The target is a bacterial serine aminopeptidase S33 domain-containing protein.

Target sequence: MVLAGQYLERSVVVGDLDALYHRGKREPPCAIASPHPAVGGSMIAPVIAELAWALTRAGHPTMRFDYRGIGASRGESRHEAGSMQIGDVSDEVEDLYKITDQLLATTRMPLACAVGYSFGAKVVLEAAGDRRFSHVVLVAPPNRLADFGGLGNLRKPLLVVCAHQDAYCDRAALQLPEQAKIEVIPHADHFFGRGLTEMGKAVATWLRGDRPEYVAPPDPPDEDAPEHRDLELEEGPPDEVLELDTDPK

Starting binder sequence: DREREERRRFIRRQLRRLAAQIRELESLYEQLRKNEENGELDPAAYVAGELYHAKKYFRRLYRQLHDDDDDDDDFDDDDDDDFFAFFLR

Modelled complex:
Amino acid sequence: MVLAGQYLERSVVVGDLDALYHRGKREPPCAIASPHPAVGGSMIAPVIAELAWALTRAGHPTMRFDYRGIGASRGESRHEAGSMQIGDVSDEVEDLYKITDQLLATTRMPLACAVGYSFGAKVVLEAAGDRRFSHVVLVAPPNRLADFGGLGNLRKPLLVVCAHQDAYCDRAALQLPEQAKIEVIPHADHFFGRGLTEMGKAVATWLRGDRPEYVAPPDPPDEDAPEHRDLELEEGPPDEVLELDTDPK
Amino acid sequence: DREREERRRFIRRQLRRLAAQIRELESLYEQLRKNEENGELDPAAYVAGELYHAKKYFRRLYRQLHDDDDDDDDFDDDDDDDFFAFFLR
Repeated sequence: MVLAGQYLERSVVVGDLDALYHRGKREPPCAIASPHPAVGGSMIAPVIAELAWALTRAGHPTMRFDYRGIGASRGESRHEAGSMQIGDVSDEVEDLYKITDQLLATTRMPLACAVGYSFGAKVVLEAAGDRRFSHVVLVAPPNRLADFGGLGNLRKPLLVVCAHQDAYCDRAALQLPEQAKIEVIPHADHFFGRGLTEMGKAVATWLRGDRPEYVAPPDPPDEDAPEHRDLELEEGPPDEVLELDTDPK
Repeated sequence: DREREERRRFIRRQLRRLAAQIRELESLYEQLRKNEENGELDPAAYVAGELYHAKKYFRRLYRQLHDDDDDDDDFDDDDDDDFFAFFLR
């Protein structure tokens, strides 16, 4: 298939924000909003990386980013470190607007898709009425942590991707508008440790409008899921990977 | 061969960013797990989930860095997701 060099994100700075951009030819370009910054969320999270990959493979330009005060982005986050609360996200909405403006300027495309995972789904919901967005995608919206009632008022194309078991989402309580599509990824939890590829394919397929025949596997038997706090954590990355920091920018 | 080298270089860059993120998550987890649990919305449990998933993703990418030299015999132990997608075409 594609040449190996085609998947090659570039580091860019948008205002004070650090971002990773990948080119593409298919409208709309996708701005991808990161998970909860107060509890370690960043644009490097595997779900964000998979979204960028899947949308790039489908031909869409992508930009993922860190909110102000996170990673290499300048500024300060107003979210209390270590808190699960999702309060006022107006700063992150402004960050998403800046990213979207740059994405539209770089691609010369007229409208963007806003894609948000977890905390980023709340950011995207609050931004969704803005005239720059033609499509809205929410992945794992945490309606147990924030109010998602505004979804019922949205009239744009909307995809909601849910994990089969998500401790932060009460799927039955989502009040979706009639045009919304919901995809429930089997075997998945809030982090998509399983079902990561299926999550990305569901988003890319919906946005592109093609519908390959994919039938999700059956749910596994309901087994004892370990509580994440008590999971035995494996050793960290090997030191040799860290010794590659002389790589060029 | 050039495509293989560009792919390896790209994967190494992704691994480096992910390794740095994993170290930040480890530090945050250690800080949070010293606090009392908050019941159903415990931030230490949330960060442990992020960390577990990030390490799993790191191992997946790390294996891909080495796969170019072989063929394969590997099996998959991925999830069965790709396997089912193949059969469900």

All structures and outcomes here are predicted by a model, and none has been tested in an experiment.

Q: Before I put L28K, Y29E, Y57F and R60H on the order sheet, are they predicted to hurt binding?

A: Yes, predicted binding suffers badly, and the starting design remains the running best. In helix 1, Glu29 loses the tyrosine's hydrogen bond to the target's Arg229 backbone and its packing on Leu233. In helix 2, His60 gives up a salt bridge to target Glu50. Lys28 and Phe57 keep their predecessors' contacts. The losses at 29 and 60 are plausible causes, but the changes are not tested separately.

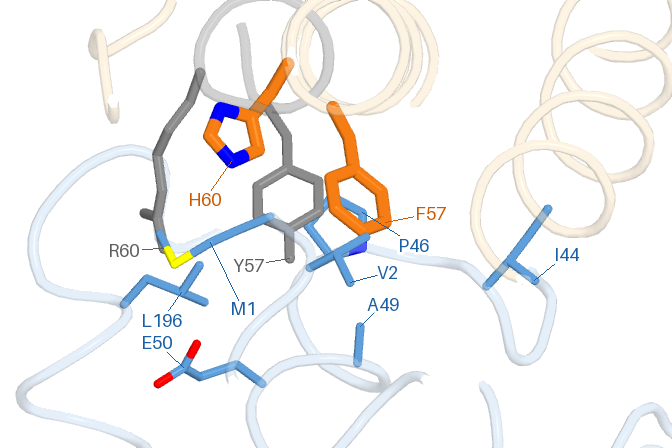
Y57F and R60H near target Met1, Pro46, Ala49 and Glu50, with old side chains gray, new ones orange and target residues blue. The close-ups each come from a single predicted structure, whose polar contacts are dashed; the discussion ignores those that don't recur across predictions.

Q: If D81E goes into the binder, is the modelled complex more or less stable?

A: About equally stable in the model, so the change is not kept. This loop position has no lasting contact with the target as either aspartate or glutamate, and the charge stays the same.

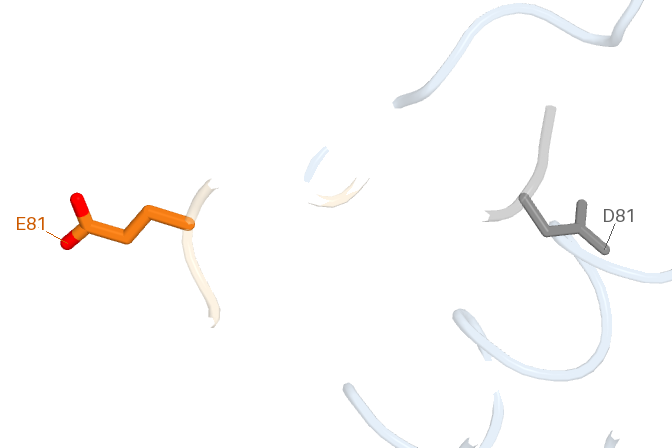
D81E, with the old binder laid onto the new pose and no target residue near enough to draw.

Q: Do E3M, R7K, L18I and E26K hurt the binder's predicted binding?

A: No, it is essentially unchanged, and the starting design stays. All lie in helix 1. Ile18 packs on target Ile44 as leucine did, preserving a hydrophobic pairing. Met3 picks up target Gln6, while the lysines replace residues that only grazed the target.

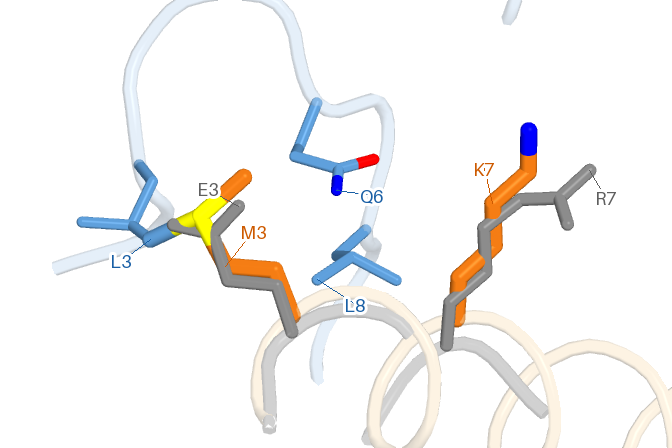
E3M and R7K near target Leu3, Gln6 and Leu8, with the old binder laid onto the new pose.

Q: Can I order H53A without expecting to lose binding?

A: Yes, binding is predicted to improve, and this variant becomes the running best. His53, in helix 2, lay against target Phe191 and Gly193; alanine touches only Phe191, and the binder shifts. Made alone, this change earns the credit. Perhaps a polar ring suits this largely nonpolar spot poorly, and alanine also favors a helix.

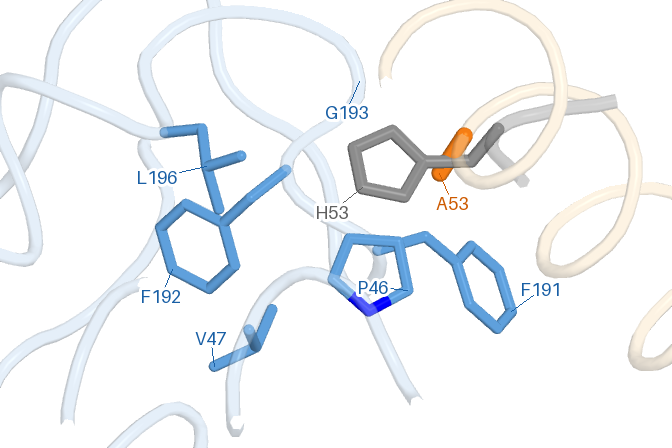
H53A beside target Pro46, Phe191, Phe192 and Gly193.

Q: Will F10E, R16Q, A53L and F87M let the binder engage the target more strongly in the model?

A: No, about as strongly, so none is kept. Leu53 trades target Phe191 for Pro46 and Phe192, suggesting that this spot can accept a larger nonpolar side chain. In helix 1, Glu10 loses the ring's packing on target Tyr7 and sits near the like-charged Glu9, so gains and losses may cancel. Gln16 and Met87 have no steady partners.

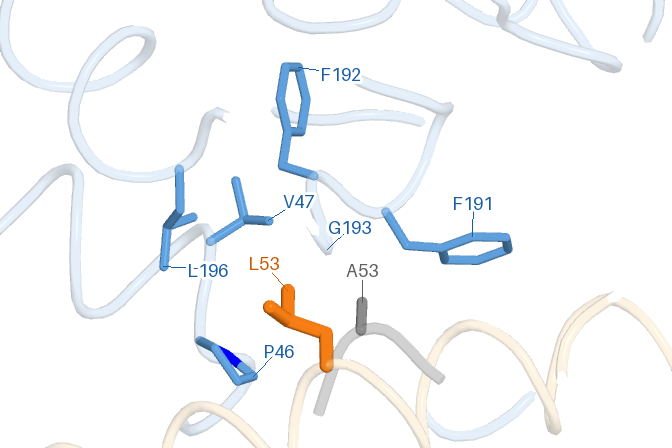
A53L among target Pro46, Phe191 and Phe192.

Q: Before I order L18S, E50D, K56Y and Y62F, does the model say they hurt binding?

A: Yes, predicted binding suffers, and the H53A design stays ahead. Ser18 loses the hydrophobic contact with target Ile44, and nearby binder Gln21 loses its hydrogen bonds to target Gly40 and Ser42. In helix 2, Tyr56 leaves target Gly193 for the stretch from Pro220 to Pro226, Asp50 still meets Phe191, and Phe62 just brushes Val241. A loosened helix 1 is one possible explanation.

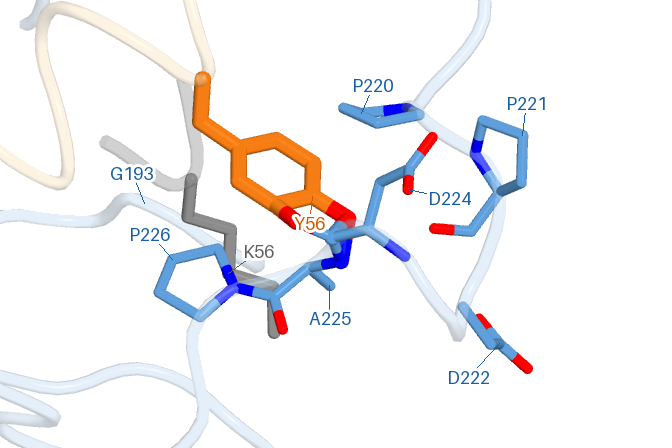
K56Y near target Gly193, Pro220, Asp224, Ala225 and Pro226.

Q: With R2F, R12N, G49S and Y62L in the binder, is the predicted complex more or less stable?

A: About equally stable by prediction, and the changes are dropped. Ser49, in helix 2, rests on target Phe191, which glycine only grazed, while binder Ala53 loses touch with that ring. The other positions have little or no contact before or after.

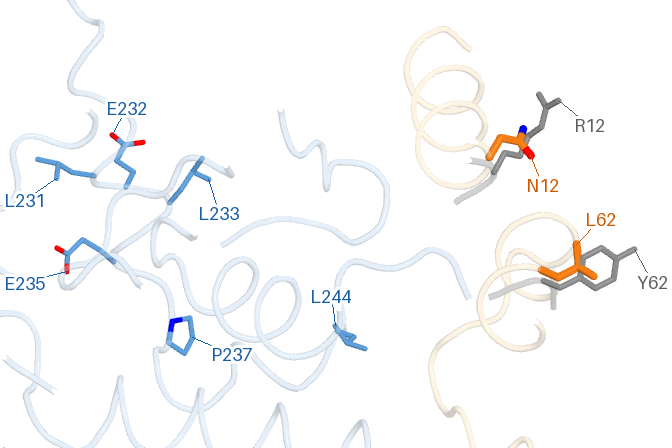
R12N and Y62L, with target Leu233, Pro237 and Leu244.

Q: Do E5P, R13P, Q14M and L28I hurt computed binding?

A: No, it is essentially unchanged, and the running best stands. In helix 1, Met14 gains packing on target Tyr7, while Ile28 loses the leucine's contact with Val39. Neither proline contacts the target, but proline tends to disrupt helices. The binder adopts a different pose, so the tie says little about any one position.

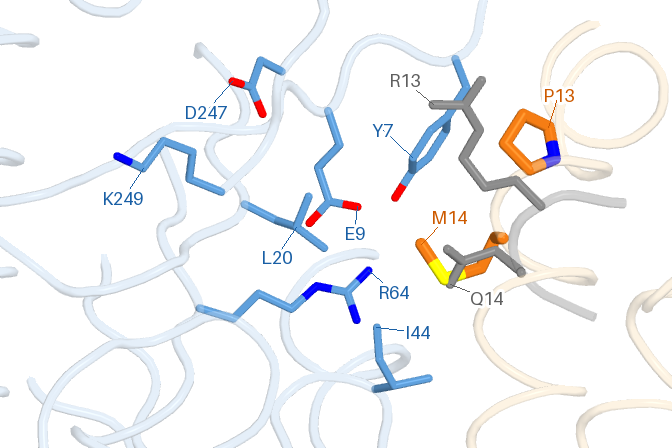
Q14M and R13P near target Tyr7, Ile44 and Arg64.

Q: Can I order D1H, R17Y, L41F and F87M without expecting weaker binding?

A: Yes, predicted binding holds steady, though none is carried forward. In the loop after helix 1, Phe41 extends the leucine's contact with target Leu145 to Met84, Arg144 and Tyr168. Tyr17 keeps target Ile44 but loses Leu20, and positions 1 and 87 stay clear of the interface. The pose is different here too, and the broader packing brings no evident benefit.

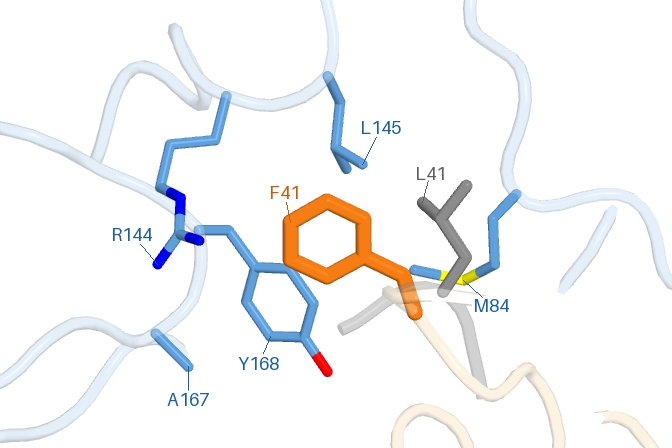
L41F among target Met84, Arg144, Leu145 and Tyr168.

Q: Are R13K, Q21Y, L25N and Y57F predicted to make the binder engage the target more strongly?

A: Yes, more strongly in the model, and all four join H53A in the new running best. In helix 1, Tyr21 exchanges glutamine's hydrogen bonds to target Gly40 and Ser42 for packing across Ser42, Ile44 and Ala45. Asn25 now supplies a hydrogen bond to the Gly40 backbone, while Lys13 has no steady partner.

Phe57 adds target Trp53 to its contacts with Pro46, Ala49 and Leu196, and as the pose shifts, binder Phe10 and Gln14 reach that tryptophan too. Fuller nonpolar packing may explain the gain, but no single change can claim it, and Y57F also appeared in the poorly faring first variant.

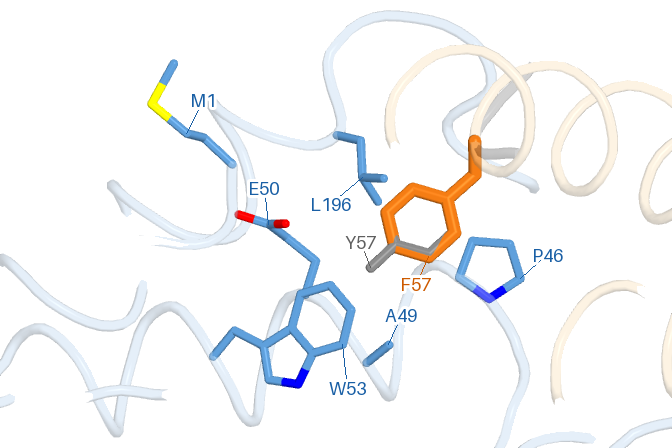
Y57F among target Pro46, Ala49, Trp53 and Leu196.

Q: Before N25T, E26Y, G49W and K55H go on the order sheet, are they expected to hurt binding?

A: No, the predicted effect is essentially neutral, and they are not kept. Thr25 loses the hydrogen bond to target Gly40, and His55 loses one to the Glu234 backbone. Meanwhile, Trp49 spreads over target Phe191, Pro226 and Leu231, and Tyr26 lies against Glu234 and Glu235. The added packing may offset the lost bonds.

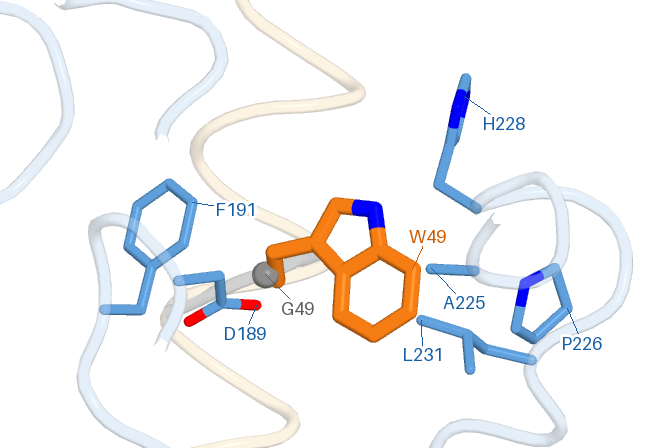
G49W near target Phe191, Pro226 and Leu231.

Q: If K56R goes in, is the computed complex more or less stable?

A: About equally stable as computed, so Lys56 stays in helix 2. Arginine keeps the hydrogen bond to the target's Gly193 backbone and remains near the like-charged Arg194, now packing against it. It loses the salt bridge to target Asp222, which therefore seems dispensable.

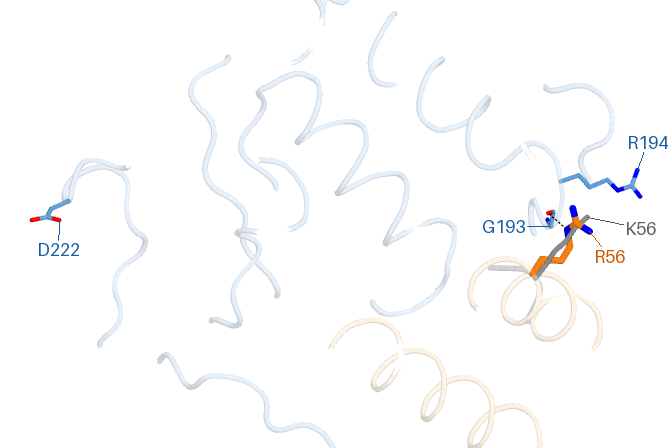
K56R beside target Gly193, Arg194 and Asp222.

Q: Do E37D, Y46I, Y52M and R60W hurt predicted binding?

A: No, it is essentially unchanged, and the running best holds. In helix 2, Ile46 loses target His190 but retains Val39, Met84, Tyr168 and Phe191, so hydrophobic bulk may be enough there. Met52 lets go of the target segment from Asp222 to Pro226. Trp60 trades the salt bridge to target Glu50 for packing on Met1 and several prolines, so that bridge appears replaceable. Loop position 37 has no steady contact either way.

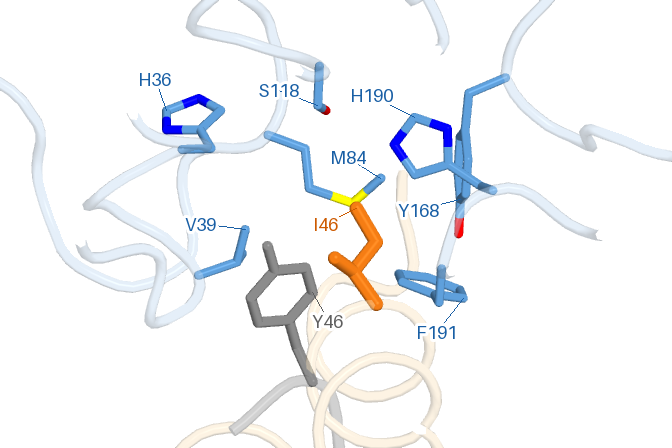
Y46I among target Val39, Met84, Tyr168, His190 and Phe191.

Q: Can I order A19V, Y21V, Y29D and P43N without expecting to lose binding?

A: No, predicted binding drops, and the changes are discarded. Val21 only grazes the surface around target Ile44 that tyrosine covered, and binder Asn25 loses its bond to target Gly40. Asp29 abandons target Leu233, echoing the earlier Y29E. Val19 moves from target Pro237 to Leu242, and Asn43 gains hydrogen bonds to the target backbone at Gly82 and Met84. Removing the aromatic rings is a plausible cause, though neither removal is isolated.

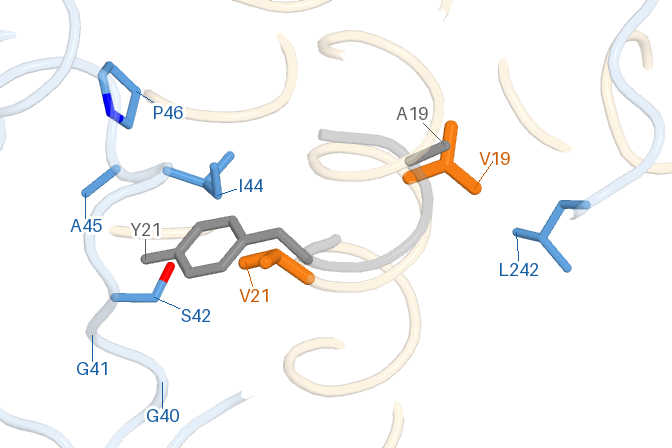
Y21V and A19V, with target Gly40, Ser42, Ile44 and Leu242.

Q: Will E40L let the binder engage the target more strongly in the model?

A: No, about as strongly, so Glu40 stays. This loop leucine packs on target Arg144 and Tyr168, which glutamate only brushed. However, binder Leu41 loses target Leu145 and binder Tyr46 loses target His190, so contact seems to be redistributed with no net gain.

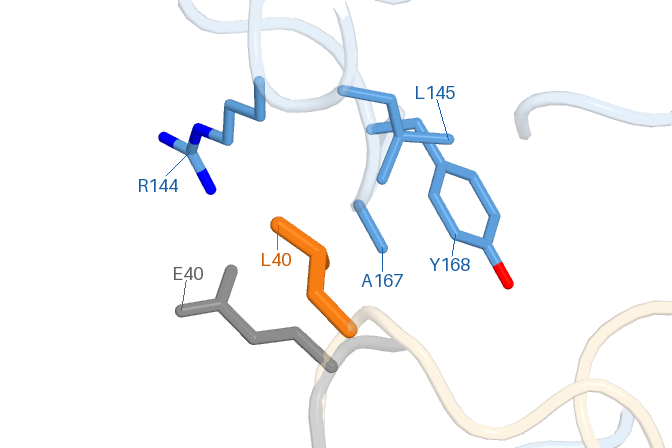
E40L near target Arg144, Leu145 and Tyr168.

Q: Before I add Q64E to the order sheet, is it predicted to hurt binding?

A: No, the prediction is essentially neutral, and Gln64 is retained. Its amide, in helix 2, forms a hydrogen bond to the target's Val2 backbone, and glutamate loses this contact. A bond to the target's chain end apparently adds little.

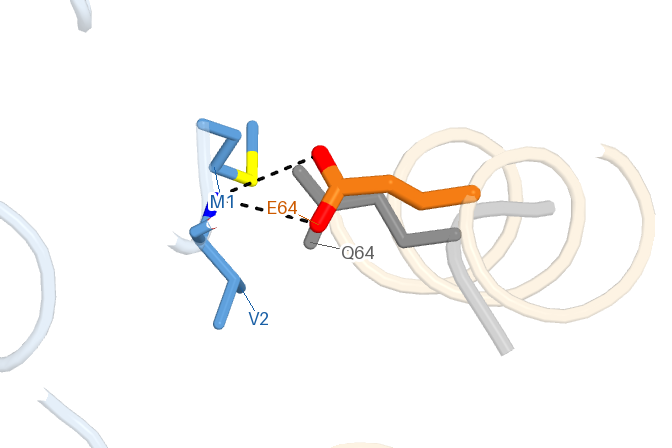
Q64E beside target Met1 and Val2.

Q: If L18F, N35S, V47H and A54F go into the binder, is the modelled complex more or less stable?

A: Far less stable by prediction, and the variant is rejected. The model cannot place the binder reliably, so its new contacts are unknown. In the running best, Val47 rests on target Val39, Ala54 rests on Pro46 and Leu18 grazes Ile44, while loop residue Asn35 has no steady partner. Rings at 18, 47 and 54 may crowd the interface, but that is an inference.

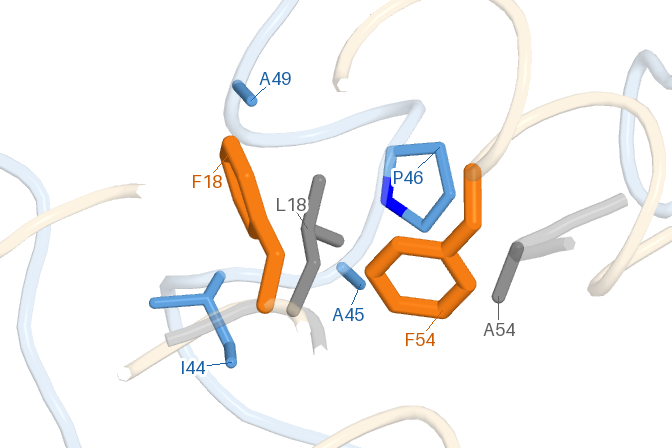
A54F and L18F near target Ile44, Ala45, Pro46 and Ala49.

The best design overall carries R13K, Q21Y, L25N, H53A and Y57F. It is predicted to bind better than the starting design, with a confidently modelled interface.

Final binder sequence: DREREERRRFIRKQLRRLAAYIRENESLYEQLRKNEENGELDPAAYVAGELYAAKKFFRRLYRQLHDDDDDDDDFDDDDDDDFFAFFLR

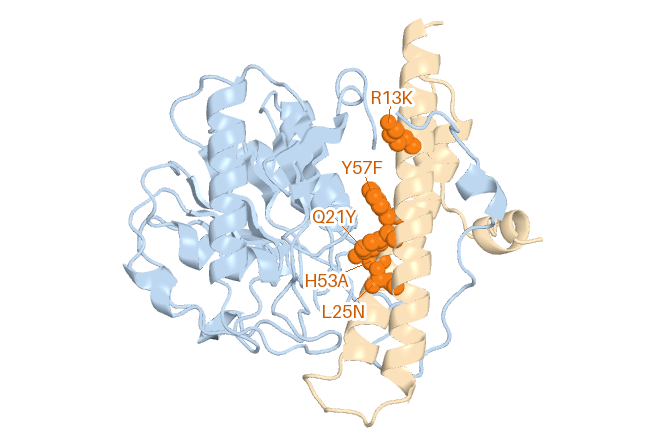
The whole final complex, with the target pale blue, the binder pale orange and the side chains that differ from the start as orange spheres.

The predictions favor a binder whose first two helices cover the target's nonpolar patches. In helix 1, they favor leucine or isoleucine at 18 by target Ile44, tyrosine at 21 across Ser42 to Ala45, and tyrosine at 29 on Leu233. Asn25 offers a hydrogen bond to target Gly40, though it seems replaceable.

In helix 2, they favor a bulky hydrophobic residue at 46 among target Val39, Met84, Tyr168 and Phe191, and alanine over histidine at 53 by Phe191, with leucine apparently tolerated. Phe57 suits the patch of target Pro46, Ala49, Trp53 and Leu196, and either lysine or arginine at 56 can bond to Gly193.

The predictions argue against acids at 29, small side chains at 18 or 21, and rings introduced together at 18, 47 and 54, although each warning comes from variants with several changes. Extra packing from loop positions 40 and 41 brings no predicted gain.